# Designing a minibinder against ICEBs1 excisionase

The target is the bacterial ICEBs1 excisionase: MSQEEFKAMMEDLVAQEEKCLGVGSEDFLRRHQEIMDLIGAAERAQEERRQKVERQFIGAKEVAEILGVSESKAYSVIRELNKELKERGFITVTGKVSRVFFQERVYGIKAV

The starting binder is an 88-residue miniprotein: SKEQKKIASILEQLISIADQAVALYKKVEASDSKDKEENLKMVKALIKTLHDNNSVALQLLMAMGDVGDYKDLIKKAEASLKESKKII

Here is the predicted structure of the unmutated complex.
Amino acid sequence: MSQEEFKAMMEDLVAQEEKCLGVGSEDFLRRHQEIMDLIGAAERAQEERRQKVERQFIGAKEVAEILGVSESKAYSVIRELNKELKERGFITVTGKVSRVFFQERVYGIKAV
Amino acid sequence: SKEQKKIASILEQLISIADQAVALYKKVEASDSKDKEENLKMVKALIKTLHDNNSVALQLLMAMGDVGDYKDLIKKAEASLKESKKII
Repeated sequence: MSQEEFKAMMEDLVAQEEKCLGVGSEDFLRRHQEIMDLIGAAERAQEERRQKVERQFIGAKEVAEILGVSESKAYSVIRELNKELKERGFITVTGKVSRVFFQERVYGIKAV
Repeated sequence: SKEQKKIASILEQLISIADQAVALYKKVEASDSKDKEENLKMVKALIKTLHDNNSVALQLLMAMGDVGDYKDLIKKAEASLKESKKII
């Protein structure tokens, strides 16, 4: 299997997952493109391996560290973000929130 | 329910995608490509993402109660999660 064939198969599978989750939003397409760009960067594969293997969800401990708040406040933030995600039709996990959505709301990149 | 049908549809599609990713992993694993190890790492990362999303969808479907119409789907999901777990 050529490297071109491999990349095409990977792109197809990632695209299918994004479409399946009902998240054809520009935010998911942007994240998908970022991942695909990194697949071709051999020297970054080791560092990106660790980032890409990370869970798609972020928990209260990590939210508290990033925002500089208590874990109790972090749970409140997670709950409000998940409420918004549920209203938009996304699947949520109690006590955790989508890392992409958290970054969106905290770092100012809007999903529409 | 309408919501239950939507989650079941998502789960069915995620199972198909995860099974394809596992097949791709095995195909790369059997290859002699000089990019083999790097490609395996990339597919493994994708499989882990799919595994986590499948697990969430399955848990949501089961949590909605009255899953009698979905017993075969739940069995398929559990089998798919078991196979992807062997890789990640």

All structures and binding effects described here are predicted by computer, not measured at the bench.

## Helix 1 and the face it shares with helix 2

The first mutant is I10W, where the binder's helix 1 rests against target C20. The substitution is predicted to be neutral, so the starting design remains the parent, the best design so far and the one being modified. In a shifted pose, W10 reaches target F28 as well as C20, and binder L60 meets target I35. Extra contact does not necessarily improve a design.

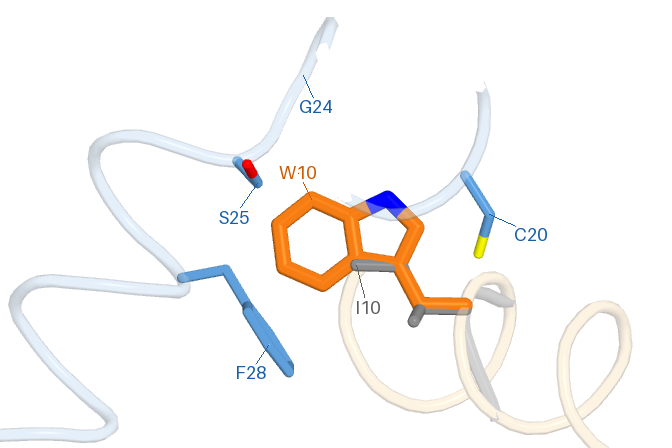
I10W near target C20 and F28, with the old side chain in gray, the new one in orange and target residues in blue. Each close-up shows one of several predicted models, with close polar atoms joined by dashes; the text follows the consensus of the predictions, so the two can differ.

Q13R changes another binder residue that leans on target C20. Predicted affinity is essentially unchanged. The pose shifts, but arginine keeps the same contact, and its charge finds no partner.

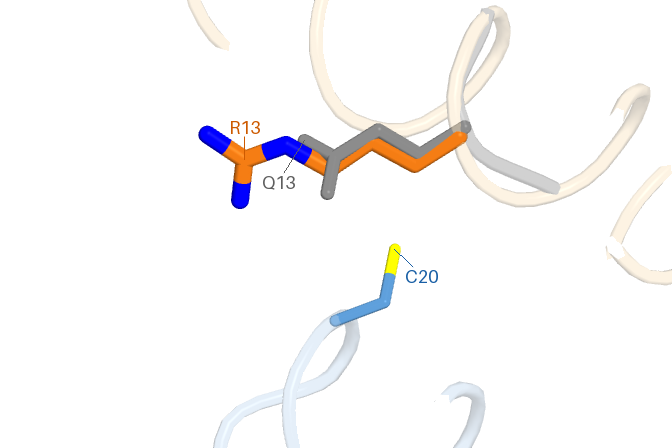
Q13R beside target C20.

Three substitutions arrive together in helix 2: L46F, L50Q and L60R. In the parent, L46 lies against target M10, L13 and V14, L50 rests on target E17, and L60 has no stable contact. The mutant performs about as well as the parent in silico. With the pose shifted, F46 loses V14, Q50 hydrogen-bonds to E17, and R60 stays unpaired. Binder N53 loses its own bond to E17 and binder V43 leaves M10, so gains and losses may cancel.

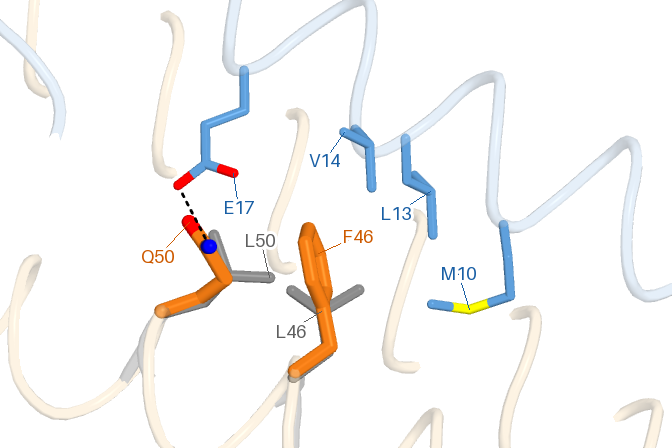
L46F and L50Q with target M10, L13, V14 and E17.

I17H puts a polar ring where the binder's isoleucine sits against target Q16 and E17. It comes out level in the prediction. Histidine hydrogen-bonds to both and touches target C20, while a shift brings binder L60 onto target F28 and I35. The new bonds may only repay the cost of taking polar groups out of water.

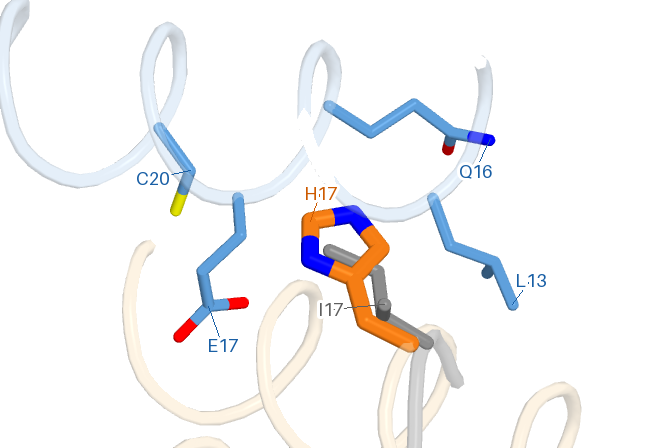
I17H among target L13, Q16, E17 and C20.

K27S shortens a binder side chain that contacts target M1. The predicted effect is neutral, and the parent is still the starting design. Serine only grazes M1, and the altered pose puts binder K6 near the similarly charged target R31. The M1 contact appears dispensable.

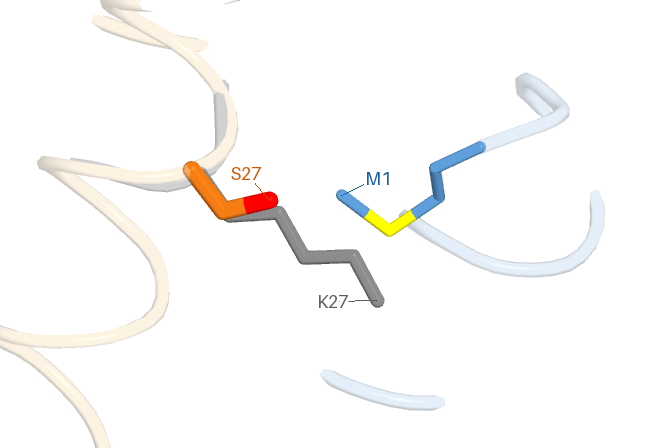
K27S next to target M1.

## Around target E17 and F6, and the binder's periphery

T49S removes a methyl group from a helix 2 threonine that only brushes target E17. The mutant outperforms the parent in silico and takes its place. The pose adjusts, and S49 hydrogen-bonds to E17. The smaller side chain probably lets the hydroxyl approach the carboxylate more easily.

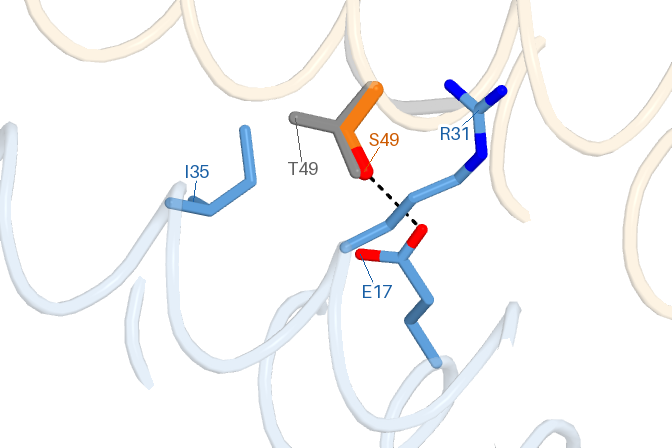
T49S with target E17, R31 and I35.

K34E reverses a charge in a binder loop that has no lasting target contact. Predicted affinity stays about the same, and the substitution is not kept. The glutamate also finds no partner, although binder I10 and L60 now touch target F28.

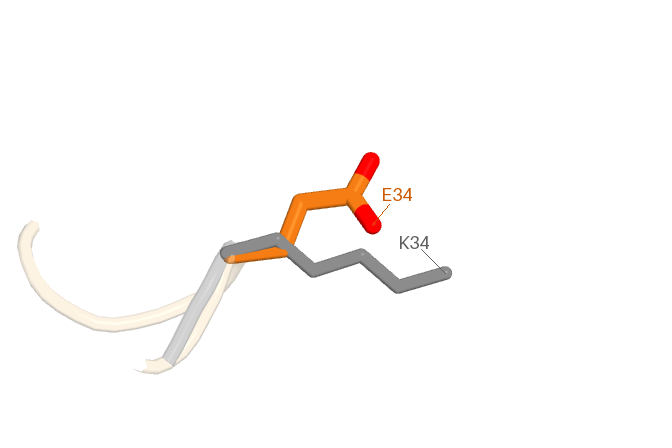
K34E, with no target residue near enough to show.

The next mutant combines Q20K, L24E and M42F. Binder Q20 lies on target L13, L24 nestles among target M1, F6, M9 and M10, and M42 contacts target F6. The combination is predicted to be deleterious. It yields no reliable pose, so new contacts cannot be read. Placing charges against a hydrophobic patch is a plausible cause, but the three substitutions cannot be separated here.

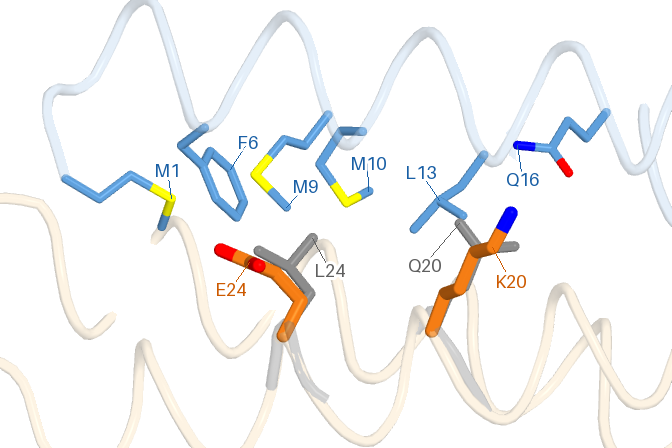
L24E and Q20K laid onto the parent's pose near target M1, F6, M9, M10, L13 and Q16.

Q4V alters a residue early in the binder's helix 1 that makes no consistent target contact. The mutant neither gains nor loses appreciably in the prediction. Valine stays clear of the target too.

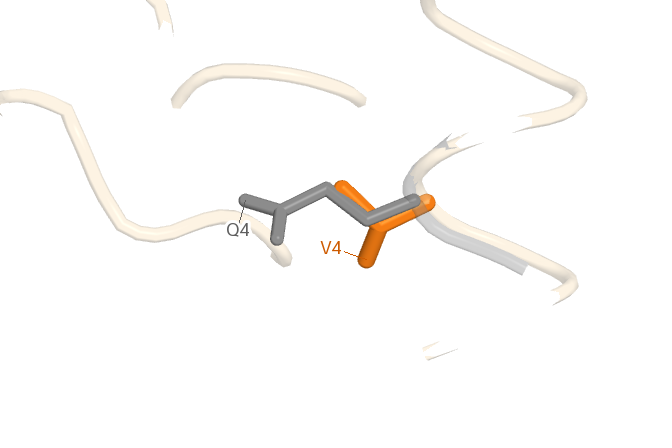
Q4V, with no target residue within drawing range.

S49I replaces the binder serine that hydrogen-bonds to target E17. Predicted affinity decreases, and serine stays. Isoleucine makes only glancing contact with target E17 and R31. It has no hydroxyl to offer, and its hydrocarbon bulk probably suits these charged neighbors poorly.

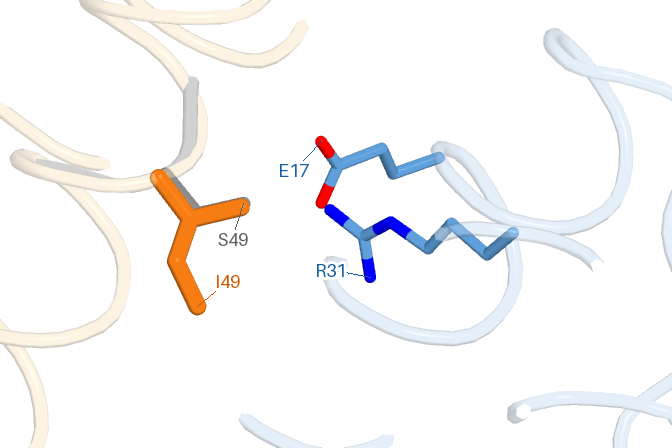
S49I near target E17 and R31.

L24K changes only the binder leucine that sits among target M1, F6, M9 and M10. This mutant underperforms the parent by a wide margin in silico. No dependable pose emerges. Burying a charged amine among methionines and an aromatic ring is likely to be costly, which also supports the suspicion that L24E contributed to the earlier loss.

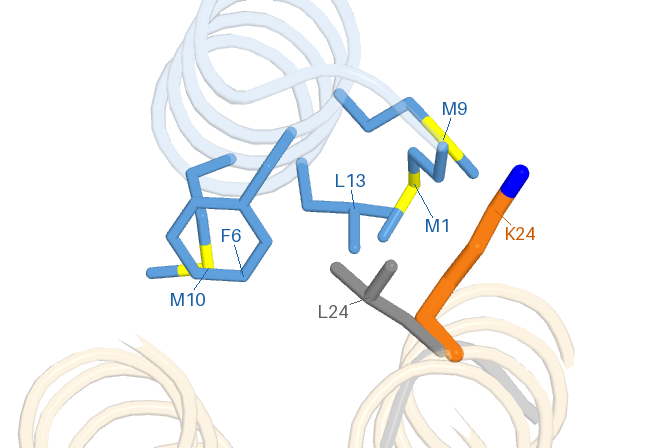
L24K laid onto the parent's pose among target M1, F6, M9, M10 and L13.

## The two ends of helix 2

L60K introduces a positive charge late in helix 2, where the parent's leucine has no stable target contact. Predicted affinity increases sharply, and this mutant becomes the parent. K60 forms a salt bridge with target D27. Elsewhere, binder I10 gains target F28, binder L14 gains target L21, and binder D35 gains target Q46. The salt bridge may anchor this end and help the rest settle. Charge alone does not guarantee it: R60, tried in an earlier parent alongside two other substitutions, made no such bridge.

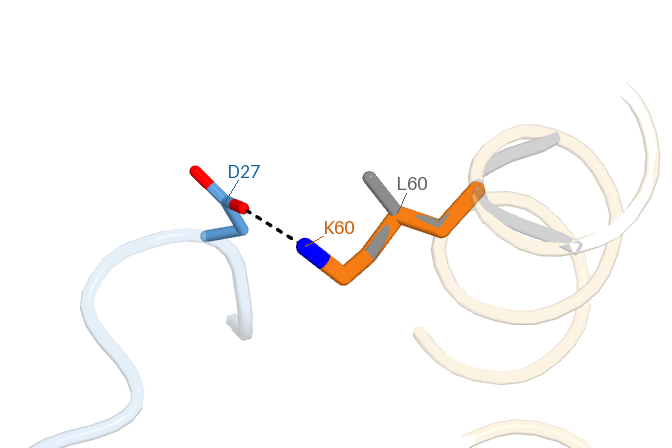
L60K with target D27.

Near the other end of the helix, N39F replaces a binder asparagine that hydrogen-bonds to target Q3 and touches target F6. It is predicted to be strongly deleterious and is dropped. The ring contacts both residues but cannot make the hydrogen bond. Binder D35 loses target Q3 and Q46, and binder L14 loses target L21, while binder V28 and S33 pick up target M1. The lost bond and the added bulk probably unsettle the fit together.

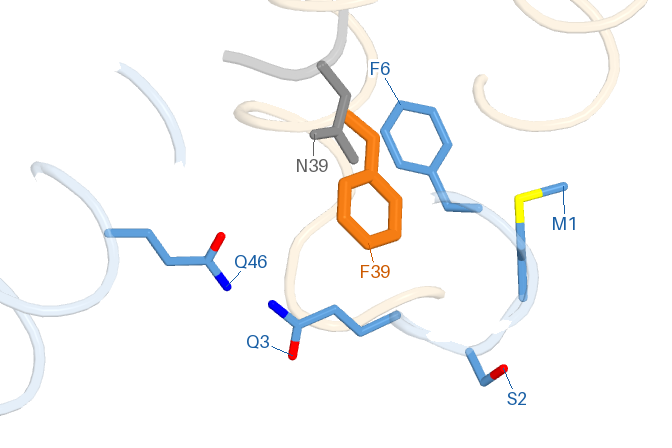
N39F with target M1, Q3, F6 and Q46.

K34E is now tried in the parent carrying S49 and K60, where the loop lysine still has no regular target contact. Again the prediction is neutral, and lysine stays. Glutamate remains unengaged, suggesting that charge matters little here.

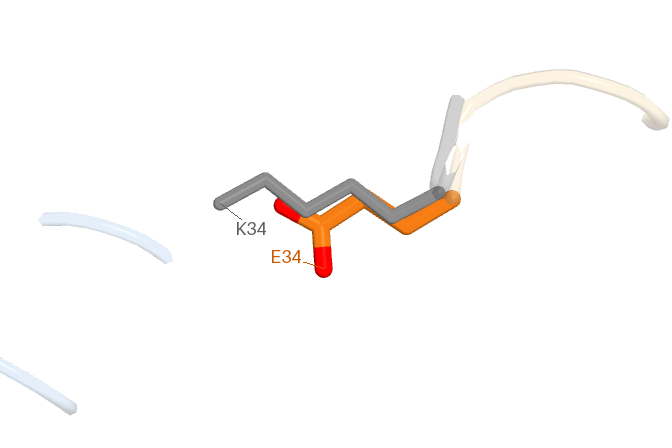
K34E in the binder's loop, with no target residue close enough to draw.

## The middle of helix 2 and the patch around target M10

A45R, S49Q and V56N change three binder positions along helix 2. A45 lightly touches target I35 and L38, S49 bonds to target E17 and rests on target R31, and V56 lies against target D27 and F28. The mutant comes out behind in the prediction and is not kept. R45 gains a salt bridge with target E34, Q49 retains the E17 bond, and binder K48 no longer sits near the like charge of R31. However, N56 loses both of valine's contacts, binder I10 leaves F28, and binder D35 leaves target Q46. Lost packing may outweigh the electrostatic gains, though no single substitution can be blamed.

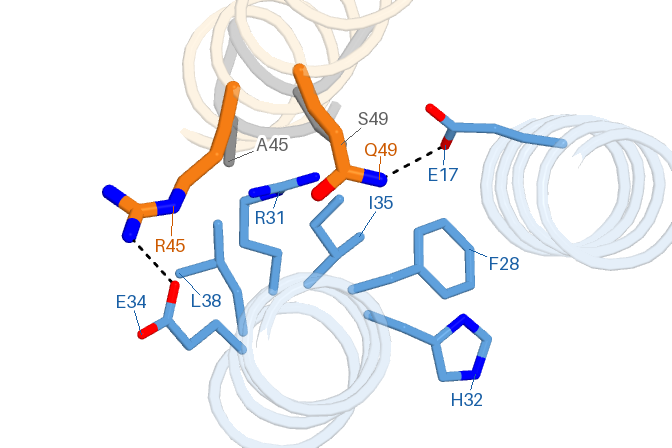
S49Q and A45R with target E17, R31, E34, I35 and L38.

Another mutant combines L24I, M42I and D69K. Binder L24 contacts target M1, F6, M9 and M10, binder M42 now lies against target F6, L38, I39 and A42, and the loop residue D69 has no steady partner. Together they are predicted to be beneficial, and all three are kept. I24 holds F6, M9 and M10, though both it and binder K27 leave M1. I42 trades A42 for M10, and K69 stays away from the target. The isoleucines may fit the hydrophobic patch more snugly, but none of the three is tested alone.

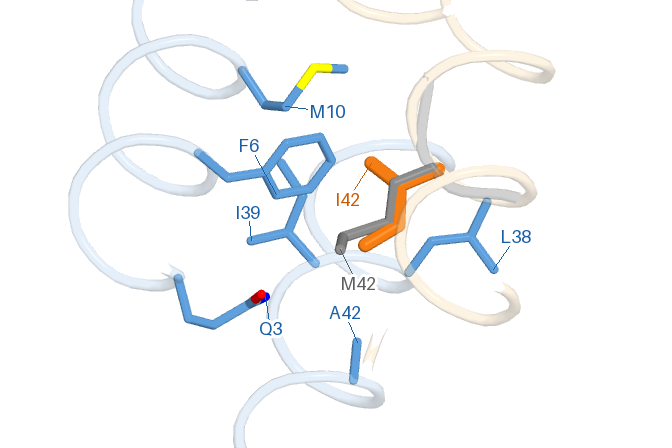
M42I with target F6, M10, L38, I39 and A42.

## The interface as a whole

That last mutant is the best design overall. It carries L24I, M42I, T49S, L60K and D69K, comes out far ahead of the starting binder in the prediction, and has a confidently modelled interface.

Its sequence is: SKEQKKIASILEQLISIADQAVAIYKKVEASDSKDKEENLKIVKALIKSLHDNNSVALQKLMAMGDVGKYKDLIKKAEASLKESKKII

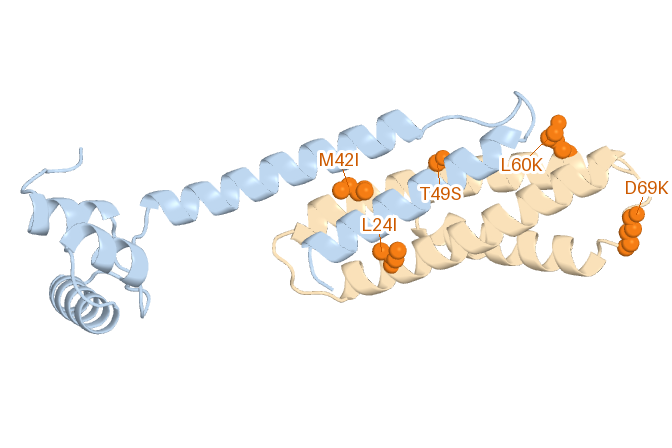
The final complex, with the target in pale blue, the binder in pale orange and side chains that differ from the start as orange spheres.

The predictions favor a hydrophobic center held in place by specific polar contacts. Binder I24, I42 and L46, helped by V28 and V43, cover the surface formed by target F6, M9, M10, L13, V14, I35, L38 and I39. Aliphatic side chains suit this region, especially at position 24. Binder I10, L14, V56 and A57 supply further nonpolar packing around target C20, L21 and F28.

Among the polar positions, the predictions favor asparagine at binder 39 for target Q3, a small hydroxyl at 49 for target E17, and lysine at 60 for target D27. In the final model, binder N53 also bonds to E17, binder D52 pairs with target R31, and binder D35 and E38 pair with target R49, though no substitution tests these directly.

The substitutions tried at binder positions 4, 10, 13, 17, 27 and 34 make little predicted difference. The predictions argue against a charge at 24, a bulky hydrophobic residue at 39 or 49 and, more tentatively, giving up the packing at 56.